# Editing a minibinder against a Paracoccaceae phasin

The target, a phasin family protein from Paracoccaceae: MSSDSTHPDLIAESARSSDRIIDRLSAQQQETLDRMDIAGQALLDGLTVGQREIADFVAERIRRDIETQKALMACRTLDDLRGLQADFMRNAFDQYFSEMARLLDIGRDVLARSAKPPVP

The starting binder, 71 residues long: SKMERLKKILEQMSEEELAMLLAILIFLLITKLLYEVFNGDDDEEIDEYEQSLIDTIEMVKEILEKKRKKN

A model of the two together, with the target as the first chain:
Amino acid sequence: MSSDSTHPDLIAESARSSDRIIDRLSAQQQETLDRMDIAGQALLDGLTVGQREIADFVAERIRRDIETQKALMACRTLDDLRGLQADFMRNAFDQYFSEMARLLDIGRDVLARSAKPPVP
Amino acid sequence: SKMERLKKILEQMSEEELAMLLAILIFLLITKLLYEVFNGDDDEEIDEYEQSLIDTIEMVKEILEKKRKKN
Repeated sequence: MSSDSTHPDLIAESARSSDRIIDRLSAQQQETLDRMDIAGQALLDGLTVGQREIADFVAERIRRDIETQKALMACRTLDDLRGLQADFMRNAFDQYFSEMARLLDIGRDVLARSAKPPVP
Repeated sequence: SKMERLKKILEQMSEEELAMLLAILIFLLITKLLYEVFNGDDDEEIDEYEQSLIDTIEMVKEILEKKRKKN
């Protein structure tokens, strides 16, 4: 192994080579941080939109659920109750399936926006 | 009372139908708890609704347990 000592020319050339490598790594690091920031903003925005969507869905559901409980207490026959149960299952399935689709669309939008767009 | 009328109807239901209704009622309660997360304290109508749910859940549970013990 050569000595740790260096001639001034070797020190200067090593410093310039190190500077060029550091510049390239710094540029690559900055591009990576920029892409992470874009992905982070897309994720944060998607979480915000998703939270609002869920909050809106729950607010509508609670009104319908109150009416379901009132209808349950108003049942007079077994057939009334069976009909209520069947109607709830059909309507709930449709609403939750539609809500799942909306949440999936939000997730897809996050993924699409997480790709770093070209600098216009 | 409406609760007594409902109890008589529920006693005619099968174990499977009662289990399904119990799942529906628990689902309604979970939705109400989620509503509290987004909106904080509830108004009087929603509080009365929650109490009605809890009472109904307990009644369905008791009837279902009695039917299961006879098997």

The site was mostly helical. Binder helix 1 lay against target L72, M73 and the C75–T77 loop, helix 2 ran from target R82 past F88 to V58, and helix 3 crossed target I66 and Q69. All structures and binding effects here came from computation, not experiment.

Each design was made from the best one so far, the template, and compared with it. Edited residues are always the binder's, and the partners they touch are the target's.

## Design 1: I26→N, F38→L, K61→A

F38 rested on Q51, I54 and A55, while I26 and K61 had no steady partners. The design ranked about level with the template and was set aside. L38 touched V58 instead, suggesting that this edge of the site did not need an aromatic ring.

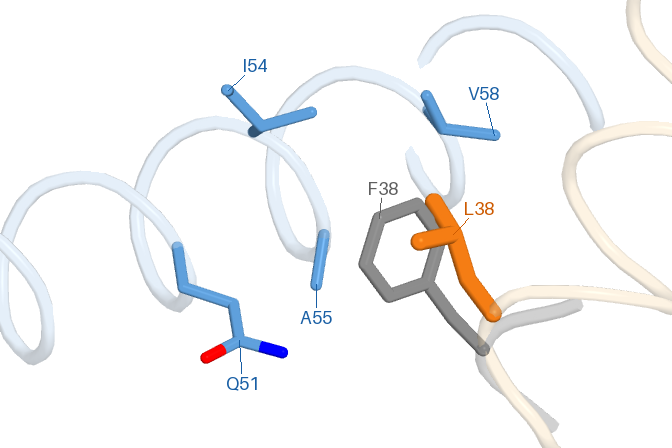
F38→L near target Q51, I54, A55 and V58, with the old side chain gray, the new one orange and target residues blue. Each close-up shows one of several predicted models, with close polar atoms joined by dashes; some don't hold up in repeat predictions, and the text doesn't count them.

## Design 2: L6→I, L28→A, Y49→H

L6 touched L72, L28 lay against D65 and F88, and Y49 covered D65, I66 and Q69. The modelled interaction became much weaker. I6 shifted to M73 and C75, A28 lost F88, and H49 lost D65. Smaller side chains probably left the middle of the site poorly filled.

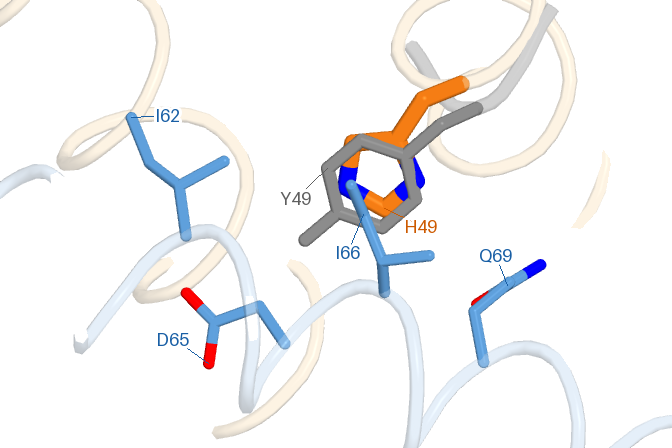
Y49→H beside target I62, D65, I66 and Q69.

## Design 3: K2→D, L21→F, L28→R, F38→I

K2 touched M73, L21 grazed L81 and Q85, L28 met D65 and F88, and F38 covered Q51, I54 and A55. This design ranked higher and became the template, carrying all four edits forward.

F21 settled against L72, L81 and Q85. R28 kept leucine's contacts and added hydrogen bonds to Q69 and the D65 backbone. D2 stayed on M73, and I38 met A55 and V58. The larger ring and arginine's long stem with its polar tip plausibly helped, though neither was tested alone.

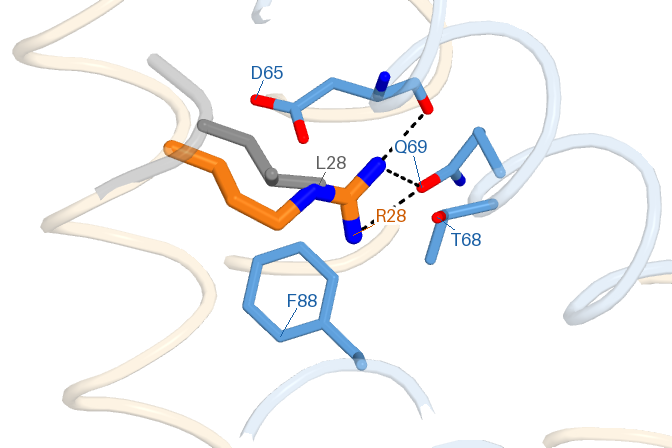
L28→R among target D65, T68, Q69 and F88.

## Design 4: Q12→R, F21→Y, R28→W, L34→Y

Q12 barely reached L78, L34 touched V58, and F21 and R28 held their newly gained contacts. The result scored below the template. R12 met L78, Y34 kept V58, Y21 added backbone hydrogen bonds, and W28 bonded to D65 but lost the bond to Q69. Burying tyrosine's hydroxyl may have cost more than it returned, but the contacts gave no clear explanation.

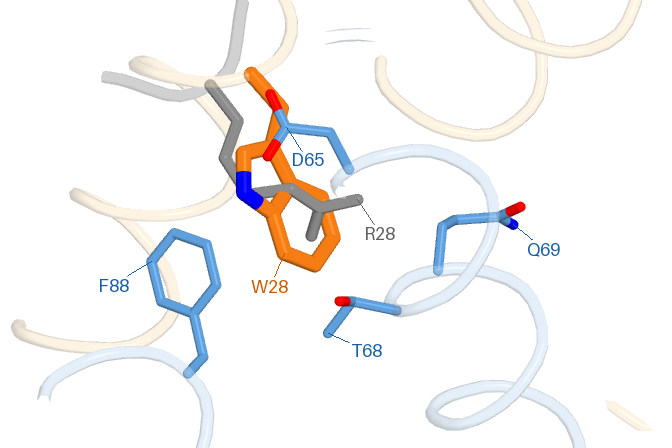
R28→W with target D65, T68, Q69 and F88.

## Design 5: M20→F, I26→H, I38→L, T56→V

M20 skimmed Q85, I26 had no steady partner, I38 touched A55 and V58, and T56 hydrogen-bonded to Q69. Together the edits were predicted to be harmless, but the template stayed. F20 reached Q85 and M89, L38 kept only V58, and V56 met L72. New nonpolar contact may have offset the lost hydrogen bond.

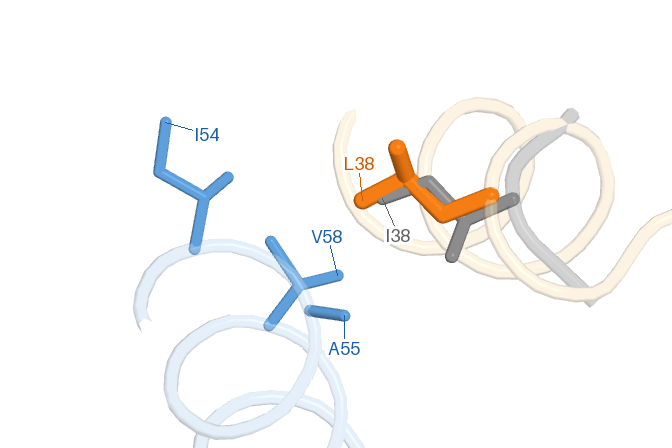
I38→L near target I54, A55 and V58.

## Design 6: L6→H, M13→Q, F21→M, L53→A

L6, M13 and F21 together covered L72, M73, L78 and L81, while L53 grazed Q69. The design ranked far lower and could not be placed confidently on the target. Two polar replacements and a lost ring probably undermined this hydrophobic patch.

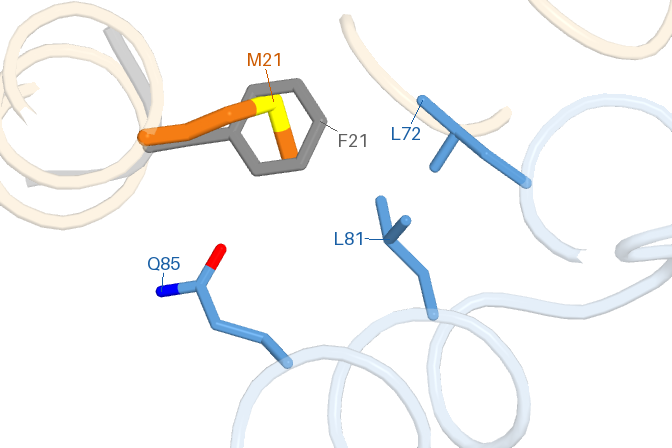
F21→M overlaid on the template's pose, with target L72, L81 and Q85.

## Design 7: I9→L, L34→W, T56→Q

I9 spanned C75 through L78 and also L81, L34 touched V58, and T56 bonded to Q69. The modelled interaction hardly changed, so the template remained. L9 kept only the loop contacts, W34 added I54, and Q56 preserved the hydrogen bond. Small gains and losses seemed to cancel.

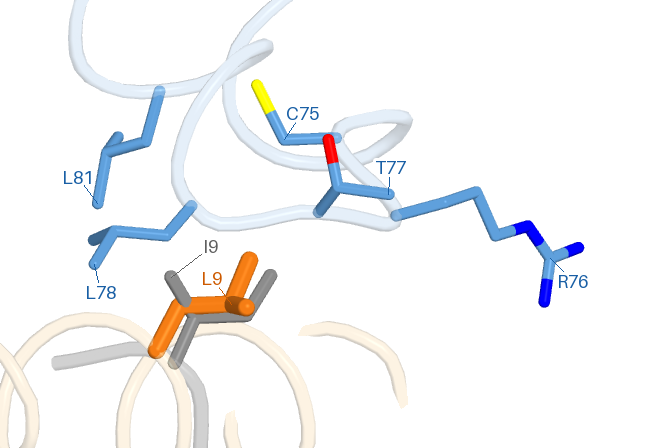
I9→L against target C75, R76, T77, L78 and L81.

## Design 8: D2→N, L34→M, Y35→A, Y49→R

D2 touched M73 and L34 touched V58. Y35 covered V58, A59 and I62, and Y49 covered D65, I66 and Q69. This combination was predicted to be very harmful. M34 had no steady partner, A35 kept only I62, and R49 only I66. Losing two broad rings likely outweighed a new salt bridge from binder R28 to target D65.

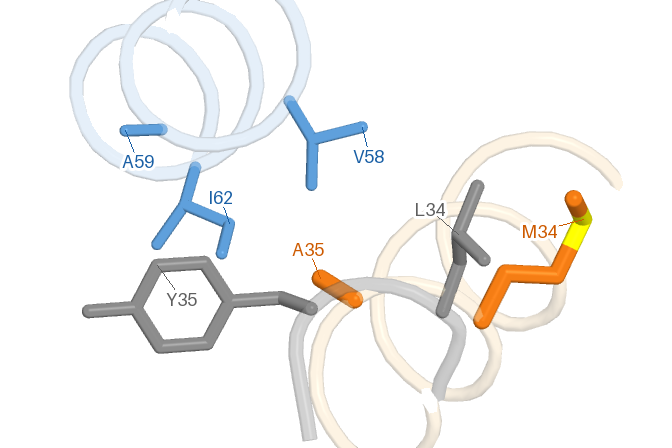
Y35→A and L34→M beside target V58, A59 and I62.

## Design 9: D2→L, E17→Y, I46→W, L53→Q

D2 touched M73, E17 formed a salt bridge with R82, and I46 and L53 brushed I66 and Q69, respectively. The design fell far below the template, with no reliable placement. Tyrosine could not supply the negative charge opposite R82, although the other edits may also have disturbed the binder's fold.

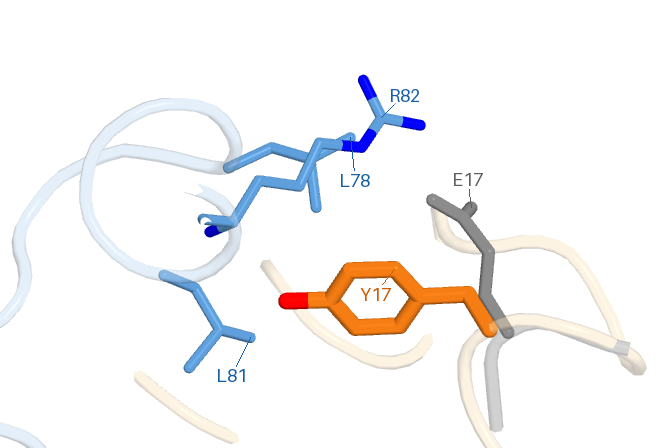
E17→Y overlaid on the template's pose, with target L78, L81 and R82.

## Design 10: I9→S, Q12→L, R28→Y

I9 lay along the target loop, Q12 grazed L78, and R28 bridged D65, Q69 and F88. The design ranked much lower, and its position was uncertain. Serine was probably too small and polar to replace isoleucine, and tyrosine lacked arginine's flexible, bond-donating tip.

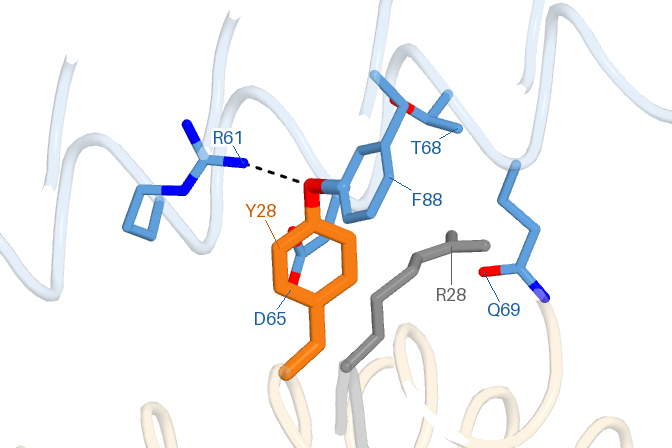
R28→Y with target R61, D65, T68, Q69 and F88.

## Design 11: E17→R, L34→I, Y35→S

E17 paired with R82, L34 touched V58, and Y35 covered V58, A59 and I62. The edits were predicted to do substantial harm, and no dependable pose emerged. Placing a positive charge opposite R82 while removing the tyrosine ring may have loosened both ends of binder helix 2.

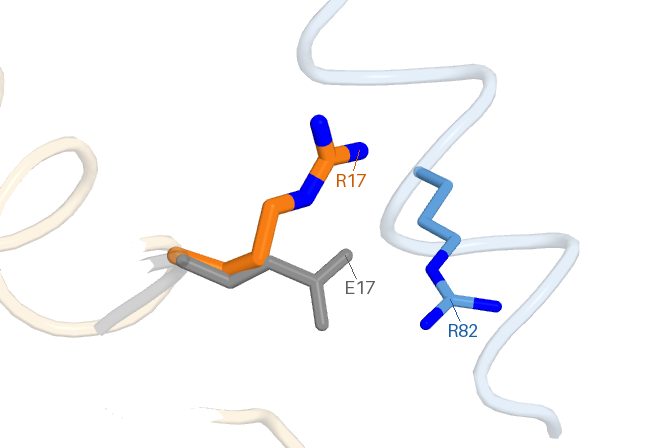
E17→R overlaid on the template's pose, with target R82.

## Design 12: D2→Q, E17→A, R28→N, L53→I

D2 met M73, E17 met R82, R28 spanned D65, Q69 and F88, and L53 skimmed Q69. This design scored far below the template and lacked a trustworthy pose. Alanine could form no salt bridge, and asparagine was probably too short for arginine's role.

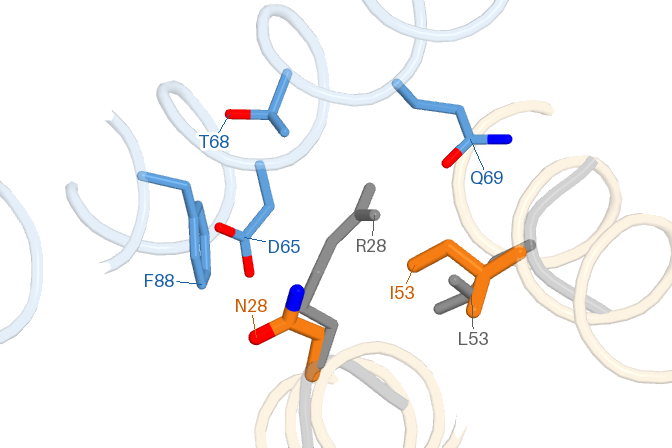
R28→N and L53→I overlaid on the template's pose, with target D65, T68, Q69 and F88.

## Design 13: L6→E, L10→E, E17→M, K32→M

L6 rested on L72 and M73, L10 on L81, and K32 on I62, while E17 paired with R82. The modelled interaction weakened sharply, and the binder adopted a different pose. Neither glutamate found a steady partner, M17 moved to L72 and L81, and M32 barely reached V58 and I62. The hydrophobic patch apparently disfavored buried charges.

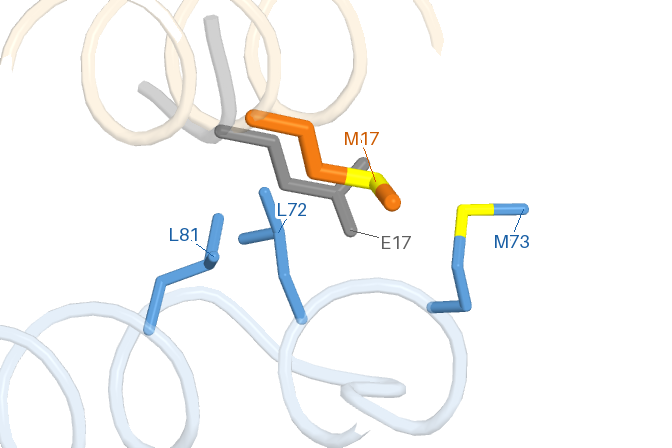
E17→M with the old binder overlaid on the new pose, near target L72, M73 and L81.

## Design 14: L6→I, F21→S, Y35→I

L6 touched L72 and M73, F21 touched L72, L81 and Q85, and Y35 touched V58, A59 and I62. The design ranked lower. I6 traded L72 for C75, S21 made only a hydrogen bond to Q85, and I35 lost A59. One polar bond probably could not repay the lost nonpolar contact.

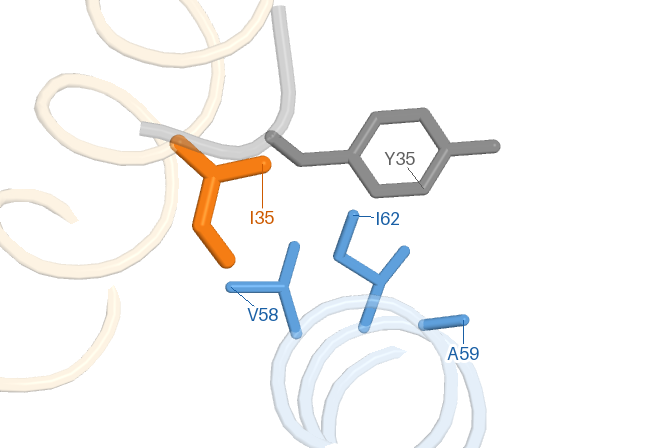
Y35→I beside target V58, A59 and I62.

## Design 15: R28→K, Y49→W, L53→Q

R28 bonded to Q69 and the D65 backbone, Y49 covered D65, I66 and Q69, and L53 grazed Q69. The predicted interaction was far weaker. K28 lost only the backbone bond, W49 traded D65 for K70, and Q53 leaned on Q69. These modest shifts did not explain so large a drop.

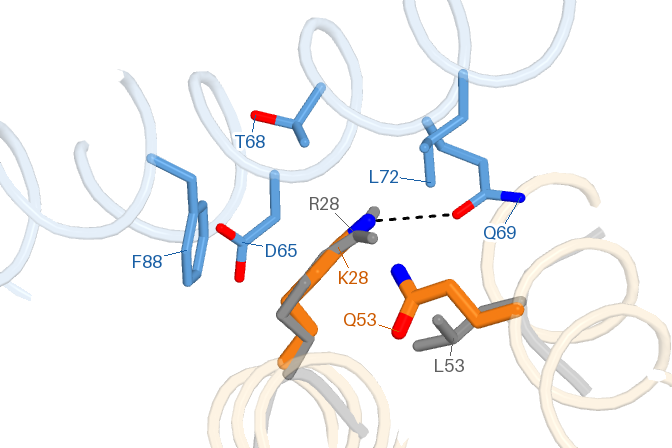
R28→K and L53→Q among target D65, T68, Q69, L72 and F88.

## Design 16: D2→Y, E17→K, F27→K, T31→I

D2 touched M73, E17 paired with R82, F27 rested on Y96, and T31 brushed V58, R61, I62 and Y96. The design ranked far lower, with no convincing placement. K17 may have repelled R82, and K27 gave up an aromatic contact.

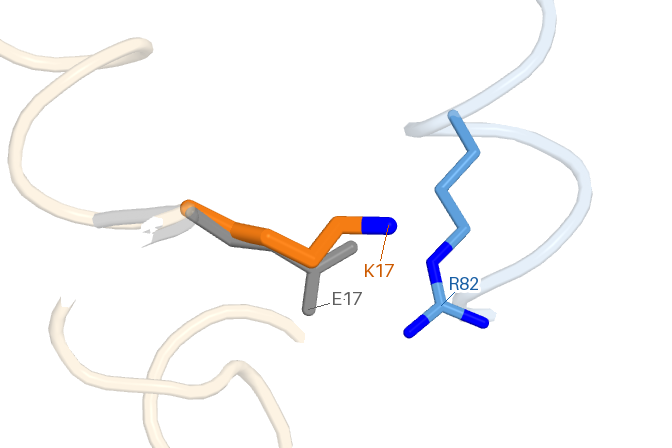
E17→K overlaid on the template's pose, with target R82.

## Design 17: T31→E, L34→F, S52→Q

T31 only skirted its neighbors, including R61 and Y96, while L34 touched V58 and S52 hydrogen-bonded to Q69. The modelled interaction grew stronger, and all three edits were kept.

E31 formed a salt bridge with R61 and a hydrogen bond to Y96, despite lying near the like-charged D65. Binder F27 also regained target F88. Since F34 and Q52 barely reached the target, the glutamate was the likeliest contributor, though it was not tested alone.

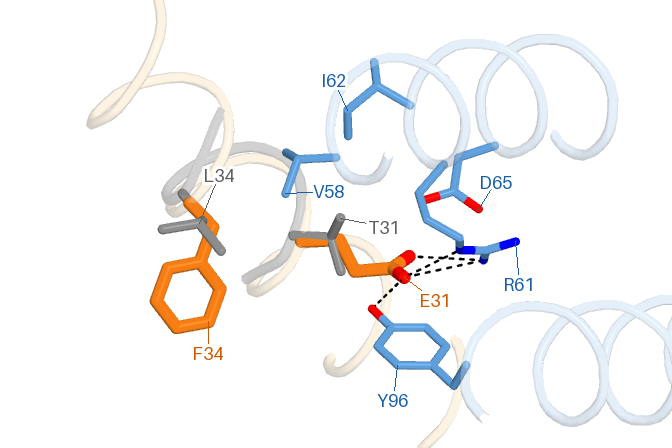
T31→E and L34→F with target V58, R61, I62, D65 and Y96.

## The resulting binder

Design 17 was the best overall, ranking above the start with a confidently predicted interface. It combined K2→D, L21→F, L28→R, T31→E, L34→F, F38→I and S52→Q.

Its sequence: SDMERLKKILEQMSEEELAMFLAILIFRLIEKLFYEVINGDDDEEIDEYEQQLIDTIEMVKEILEKKRKKN

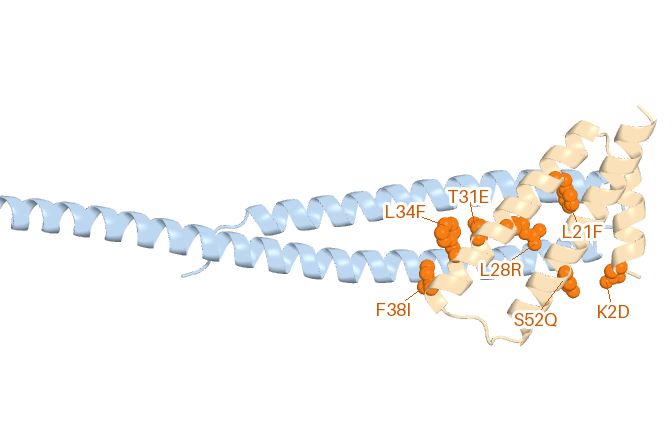
The whole final complex, with the target pale blue, the binder pale orange and side chains changed from the start as orange spheres.

## What this target wants

Because edits came in groups, these preferences are inferences. The predictions favored nonpolar binder residues at 6, 9, 10 and 13, plus phenylalanine at 21, over the target patch from L72 to L81. They also favored binder I24 and F27 against target F88, and tyrosines at binder 35 and 49 over target V58–I62 and D65–Q69, respectively.

Among polar contacts, they favored binder E17 opposite target R82, E31 opposite R61, and R28 reaching D65 and Q69. Every design that replaced E17 or R28 ranked lower. Binder positions 26, 34, 38 and 56 appeared more forgiving.

The predictions argued against putting polar or charged residues on the hydrophobic patch, placing positive charge opposite target R82, and trading broad aromatic contacts for small side chains.